Reshaping a nanobody against a TfoX/Sxy family protein

The target is a TfoX/Sxy family protein from Caulobacteraceae, or possibly one domain of it: MAVSEDFLTSVQELLAFVPELRARRMFGGASLYSGDVIFALLVDDVLYLKSDEKNAPEFEAAGLEPFIFVNKAGDEAPMPYRRAPDSVWDDEEEARRWAALGLDAALRARAKKSR

The starting binder is a nanobody of 114 residues: QVQLVESGGGLVQVGGSLRLSCVVSGSVSDIYDIGWYRQAPGKRREMVADIVGLILTNYAGSVKGRFTISRDNAKKTSYLQMNNVKPEDTGVYYCRLYYKEKYWGQGTQVTVSS

Backbone model:
């Protein structure tokens, strides 16, 4: 498993304030949902939050890099997810603020699809 | 300049209700991260309720089910509806906005009497 059980448990505890929080294991990691809306990825024991053009400046100002998917052939593709800052682990207000950035981006993406 | 002005505080009887308002003015486009804190005499300021982003709301356990936070982003105003108030709800209530940085209002006094 590319995501340890301890890390998955820690993130679920960290983000327990998210309504209808669910985790889904997948090859190479796990996905986090609020209800049926995916807002985060766990890969190699790193938490990534959904990003979009609206929230990207916040991540960029904090120097937080995008998640890069690498396929079996070695091709790299940036995904619309960015690393959560380490501060979320030590500051509950930061955890809620950064999770909201990811959730809001996920909700915006869903709204575009439901036109 | 960002300013937060709370209003609606005052004297309320145990079991009664009170509605606080916080009007935000200045150069802000939204109040997506807005909350209410309170400070009783001799105690640290504590969170009462907040709204973070589009859907995250949180309440201190001591007020859950009795208080309701709301936000009207168009009016740049947050409300705290306080129902079934108790003596321990007495204190100065502060509005807090995060907009690039934290901003605080000057507070409004709430006094619960029996």

All structures and binding outcomes here are computed predictions, not measurements. Numbering runs sequentially along each chain and follows no antibody scheme.

The starting design sits mainly against a helical stretch of the target. In the binder's CDR2 loop, Asp50 forms a salt bridge with target Arg96, which Val52 and Asn58 also touch. Binder Leu54 and Ile55 rest on target Leu107, while Leu56 meets target Phe17, Pro19, Ala100 and Leu103. In CDR3, Tyr98 lies against target Arg97, and the binder's own Arg96 and Lys102 pair with target Glu93.

1. The first mutant combines G53L, L54I and Y98M. Gly53 grazes target Ala100 and Asp104, Leu54 contacts target Asp104 and Leu107, and Tyr98 meets target Arg97. With these swaps, the complex is predicted to be far less stable. No reliable pose emerges, so contacts cannot explain the loss.

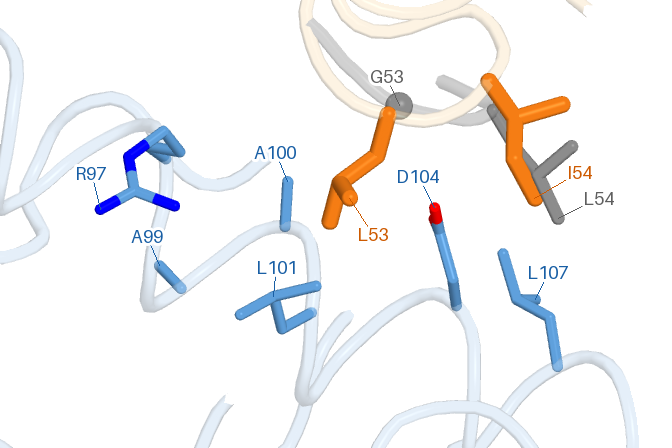
G53L and L54I overlaid on the earlier pose near target Ala100, Asp104 and Leu107, with old side chains gray, new ones orange and target residues blue. Each close-up shows one of several predicted models, with close polar atoms joined by dashes; some don't hold up in repeat predictions, and the text doesn't count them.

2. Y98E alone replaces the ring lying against target Arg97. This mutant is predicted to bind far more loosely than the starting design. Its placement is uncertain, but a carboxylate probably cannot replace the ring's broad packing surface, even beside an arginine.

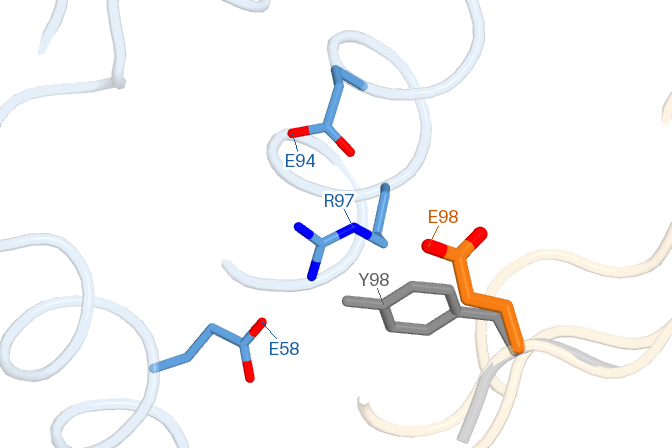
Y98E overlaid on the earlier pose near target Glu58, Glu94 and Arg97.

3. D33L changes a CDR1 aspartate that skims target Arg97, and V52A trims a valine touching target Arg96 and Ala100. Predicted binding improves, and both swaps are kept. The pose shifts: Leu33 settles against target Glu93 and Arg96, Ala52 retains target Arg96, and binder Asp30 pairs with target Lys54, while binder Lys102 loses its salt bridge. Leucine may suit the carbon stems of its charged neighbours, though neither swap is tested alone.

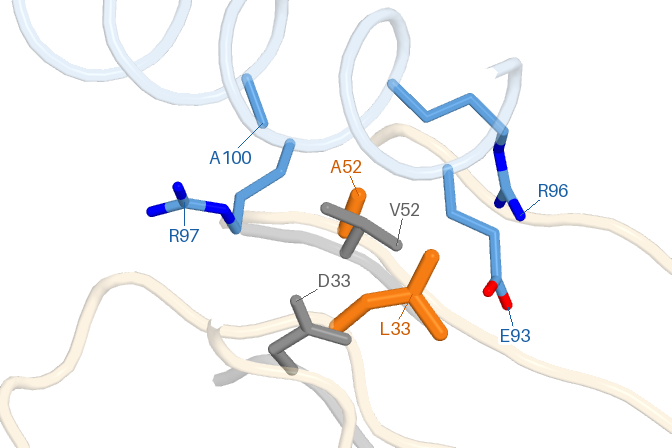
V52A and D33L beside target Glu93, Arg96, Arg97 and Ala100.

4. Next come D50W, N58D and Y99N. Asp50 pairs with target Arg96 but sits near the like-charged target Glu93. Asn58 grazes target Arg96, and Tyr99 contacts target Glu58 and Arg97. This mutant is predicted to outperform the best design so far, and all three swaps carry forward. Trp50 spans target Phe17 and Arg96, Asp58 brushes that phenylalanine, and Asn99 makes a backbone hydrogen bond to target Arg97. Added packing and less repulsion may outweigh the lost salt bridge.

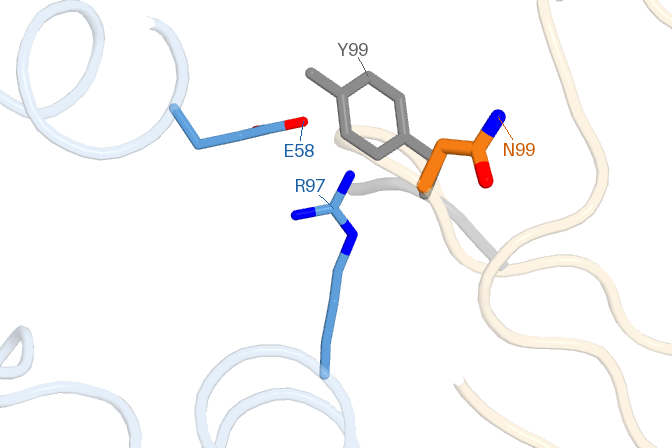
Y99N beside target Glu58 and Arg97.

5. L54H and L56N replace two leucines. Leu54 touches target Asp104 and Leu107, while Leu56 nestles among target Phe17, Val18, Ala99, Ala100 and Leu103. Binding is expected to fall sharply relative to the best design so far. There is no dependable pose, but polar side chains plausibly suit this largely greasy surface poorly.

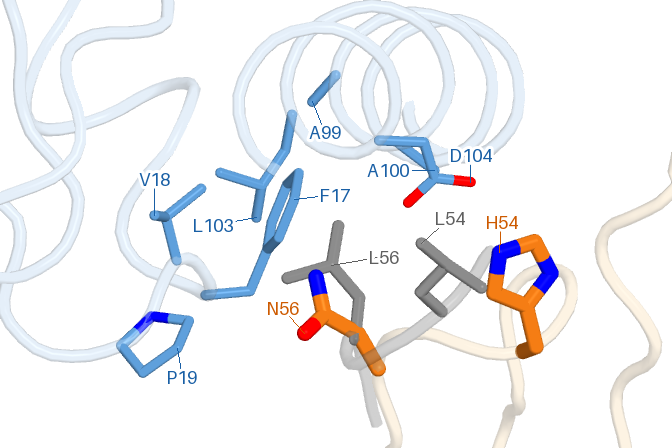
L56N and L54H overlaid on the earlier pose near target Phe17, Leu103 and Asp104.

6. L54N changes only the leucine that lies against target Asp104 and Leu107 and hydrogen-bonds to that aspartate through its backbone. Its predicted standing is far below the best design so far. The new contacts are uncertain, but since asparagine offers the same backbone, lost nonpolar packing is the likely cause.

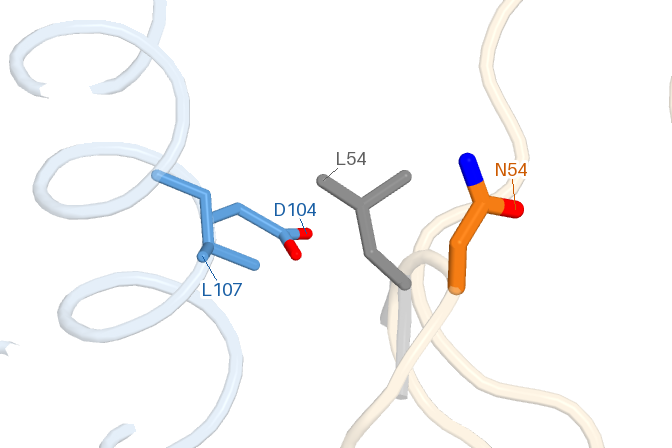
L54N beside target Asp104 and Leu107.

7. W50Y alters the ring spanning target Phe17 and Arg96, and R96K alters the binder arginine paired with target Glu93. With both swaps, the modelled complex is much less stable. Tyr50 no longer reaches target Phe17, and Lys96 keeps the salt bridge but loses the accompanying packing. Either loss could matter, conservative as these swaps look.

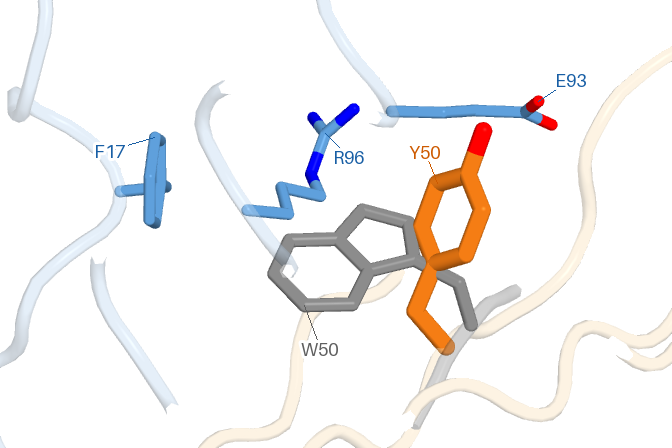
W50Y beside target Phe17, Glu93 and Arg96.

8. A52L and G53Y enlarge small residues that skim target Ala100, while L56I reshapes the leucine contacting target Phe17 and Leu103. The mutant is predicted to bind much more loosely. It finds no convincing pose, perhaps because positions 52 and 53 leave little room for bulk.

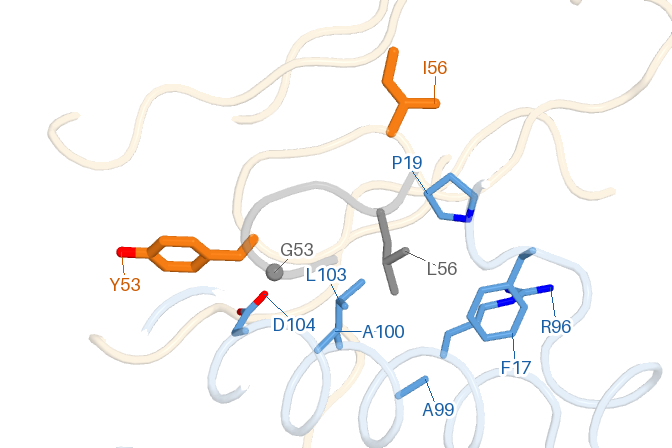
L56I and G53Y overlaid on the earlier pose near target Phe17, Ala100 and Asp104.

9. K100G removes a CDR3 side chain that only brushes target Glu58, Ala61 and Arg97. Computed binding improves, and the swap is kept. Gly100 makes no lasting contact, but binder Tyr32 gains packing against target Arg97, while binder Tyr37 loses a hydrogen bond to target Glu93. The benefit seems indirect, possibly because glycine lets the loop settle differently.

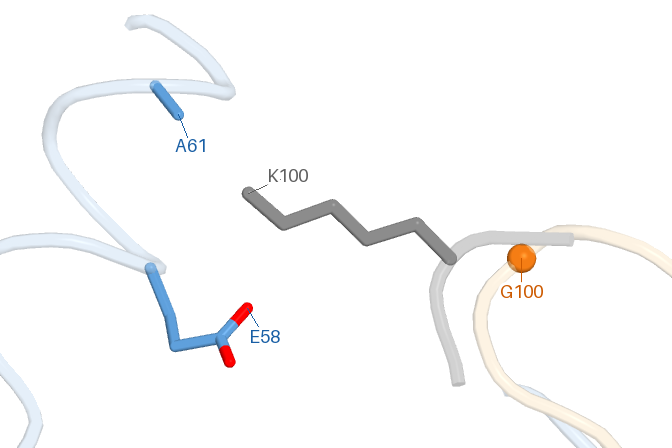
K100G near target Glu58 and Ala61.

10. Y32F is paired with W50D. Tyr32 lies against target Arg97, Ala100 and Leu101, hydrogen-bonding to the backbone of the latter two and to target Asp104. Trp50 covers target Phe17 and Arg96. The mutant is predicted to underperform the best design so far. Phe32 merely grazes target Arg97, and Asp50 regains its salt bridge but again sits near target Glu93. Losing either the hydroxyl or the tryptophan ring could be responsible.

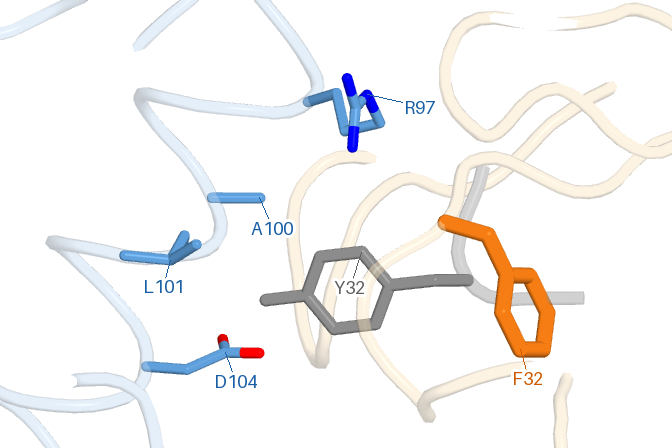
Y32F beside target Arg97, Ala100, Leu101 and Asp104.

11. Y32F, A52Y and L54I change the hydrogen-bonding tyrosine, the alanine skimming target Arg96 and Ala100, and the leucine on target Leu107. Binding is expected to decrease greatly. Phe32 packs without hydrogen bonds, and Ile54 keeps leucine's contacts. Tyr52 reaches target Phe17 and Arg96 while binder Trp50 and Leu56 lose that phenylalanine, suggesting that the new ring displaces useful neighbours.

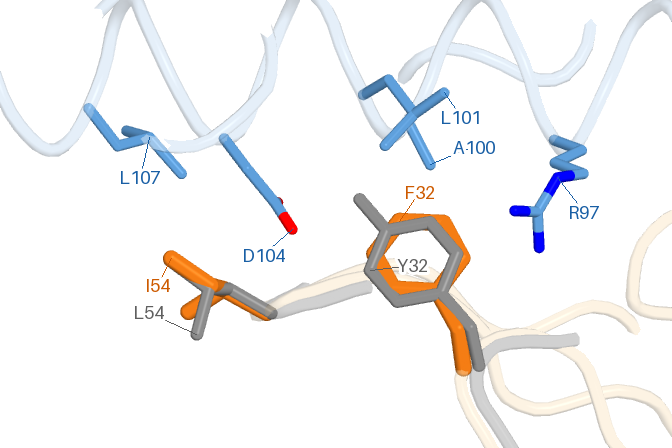
Y32F and L54I beside target Arg97, Leu101, Asp104 and Leu107.

12. L56I alone alters the leucine among target Phe17, Val18, Ala99, Ala100 and Leu103. In predicted binding it roughly matches the best design so far, and Leu56 stays. Ile56 retains target Phe17, Ala100 and Leu103, and binder Ile55 picks up target Pro19. This tolerance suggests that the eighth mutant suffers mainly from its bulkier swaps.

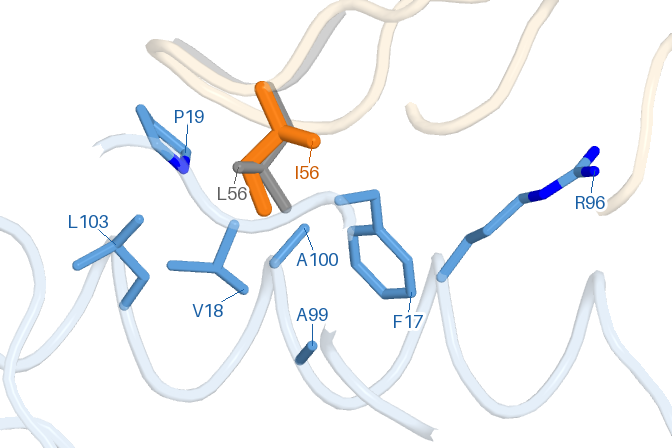
L56I among target Phe17, Pro19, Ala100 and Leu103.

13. W50D removes the ring on target Phe17 and Arg96, while Y98R replaces a tyrosine that contacts target Glu93 and Arg97 and hydrogen-bonds to target Glu94. The complex is predicted to be far less stable. Arg98 forms salt bridges with target Asp91, Glu93 and Glu94, and Asp50 with target Arg96, but binder Tyr32 loses its bonds to the target backbone. The new charge pairs apparently cannot repay the lost aromatic contacts.

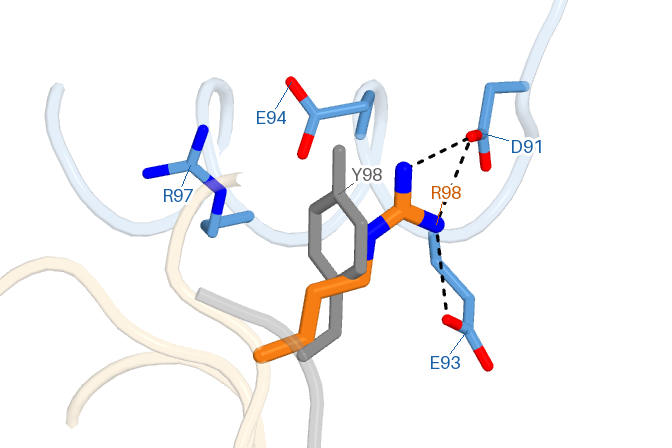
Y98R beside target Asp91, Glu93, Glu94 and Arg97.

14. Y32L, L33K and L54Y replace the tyrosine bonded to target Asp104, the leucine across target Glu93, Arg96 and Arg97, and the leucine on target Leu107. This mutant is expected to bind far more loosely. Without a trustworthy pose the cause is unclear, though the two target arginines might repel Lys33.

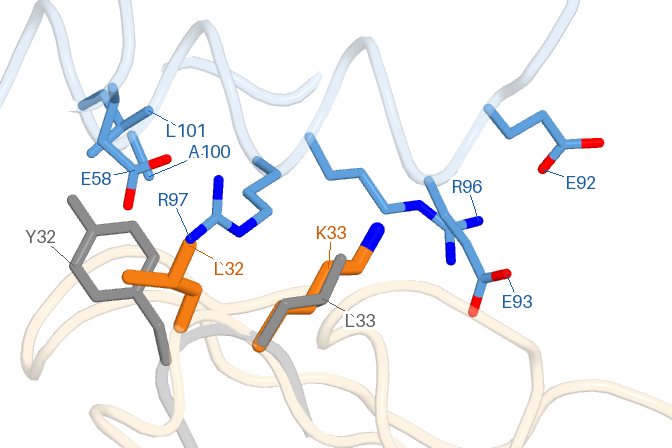
Y32L and L33K overlaid on the earlier pose near target Glu93, Arg96 and Arg97.

15. Y32N and W50D exchange the rings resting on target Leu101 and Phe17, respectively, for small polar groups. Predicted binding deteriorates. Asn32 touches only target Arg97, and Asp50 pairs with target Arg96, which binder Leu33 no longer contacts. Asparagine is probably too short to reproduce tyrosine's hydrogen bonds, although W50D may share the blame.

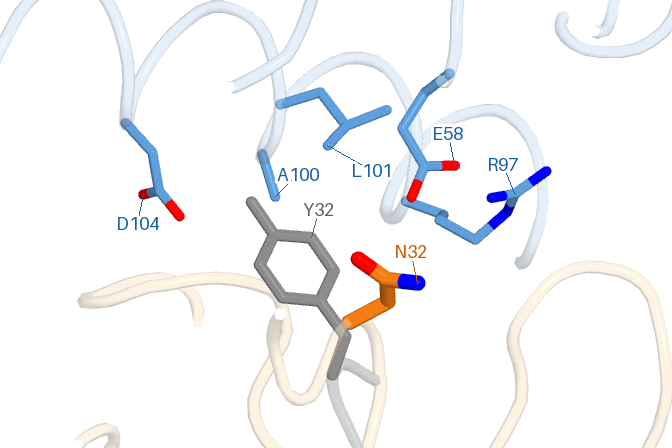
Y32N beside target Arg97, Ala100, Leu101 and Asp104.

16. Y32L, I55H and K102R change the same tyrosine, the isoleucine on target Leu103 and Leu107, and a lysine grazing target Asp91 and Glu93. The mutant is predicted to underperform the best design so far. Leu32 packs without hydrogen bonds, His55 loses target Leu103, and binder Leu54 loses target Leu107. Arg102 forms salt bridges with both acids, seemingly too little to compensate.

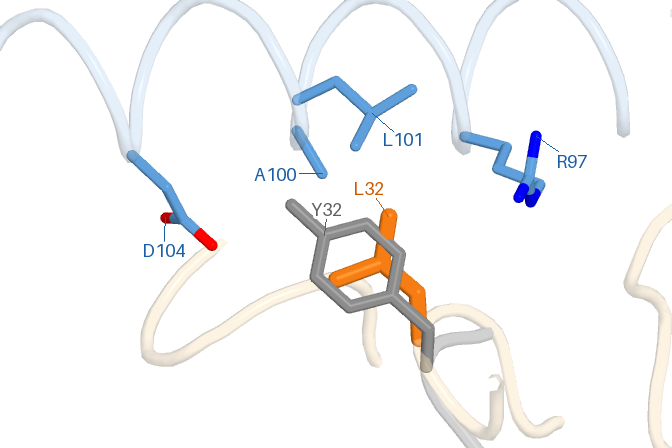
Y32L beside target Arg97, Ala100, Leu101 and Asp104.

The best design overall is the ninth mutant, carrying D33L, D50W, V52A, N58D, Y99N and K100G. It has a confidently modelled interface and is predicted to bind far better than the start: QVQLVESGGGLVQVGGSLRLSCVVSGSVSDIYLIGWYRQAPGKRREMVAWIAGLILTDYAGSVKGRFTISRDNAKKTSYLQMNNVKPEDTGVYYCRLYNGEKYWGQGTQVTVSS

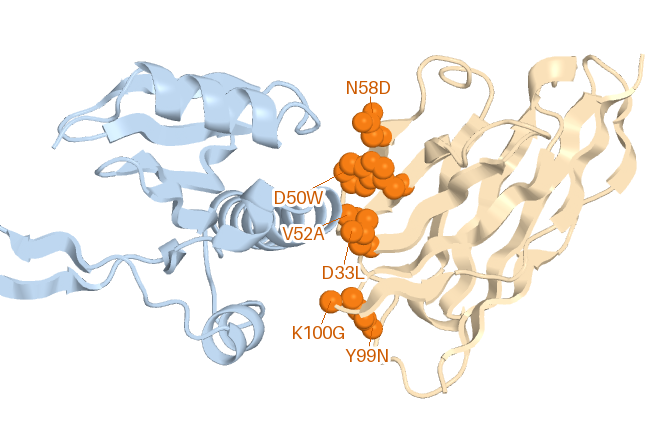
The final complex, with the target pale blue, the binder pale orange and side chains that differ from the start as orange spheres.

Against this target, the predictions favor broad nonpolar packing secured by a few polar bonds. In CDR2, that means tryptophan at 50 against target Phe17 and Arg96, leucine at 54 and isoleucine at 55 over target Leu107, and leucine or isoleucine at 56. In CDR1, they favor a hydrogen-bonding tyrosine at 32 and leucine at 33. In CDR3, they favor arginine at 96 facing target Glu93, tyrosine at 98 and glycine at 100.

The predictions argue against asparagine at binder position 54, charge at 98, bulk at 52 or 53, and trading aromatic rings for salt bridges. Only positions 54, 56, 98 and 100 are tested singly, so the other preferences are more tentative.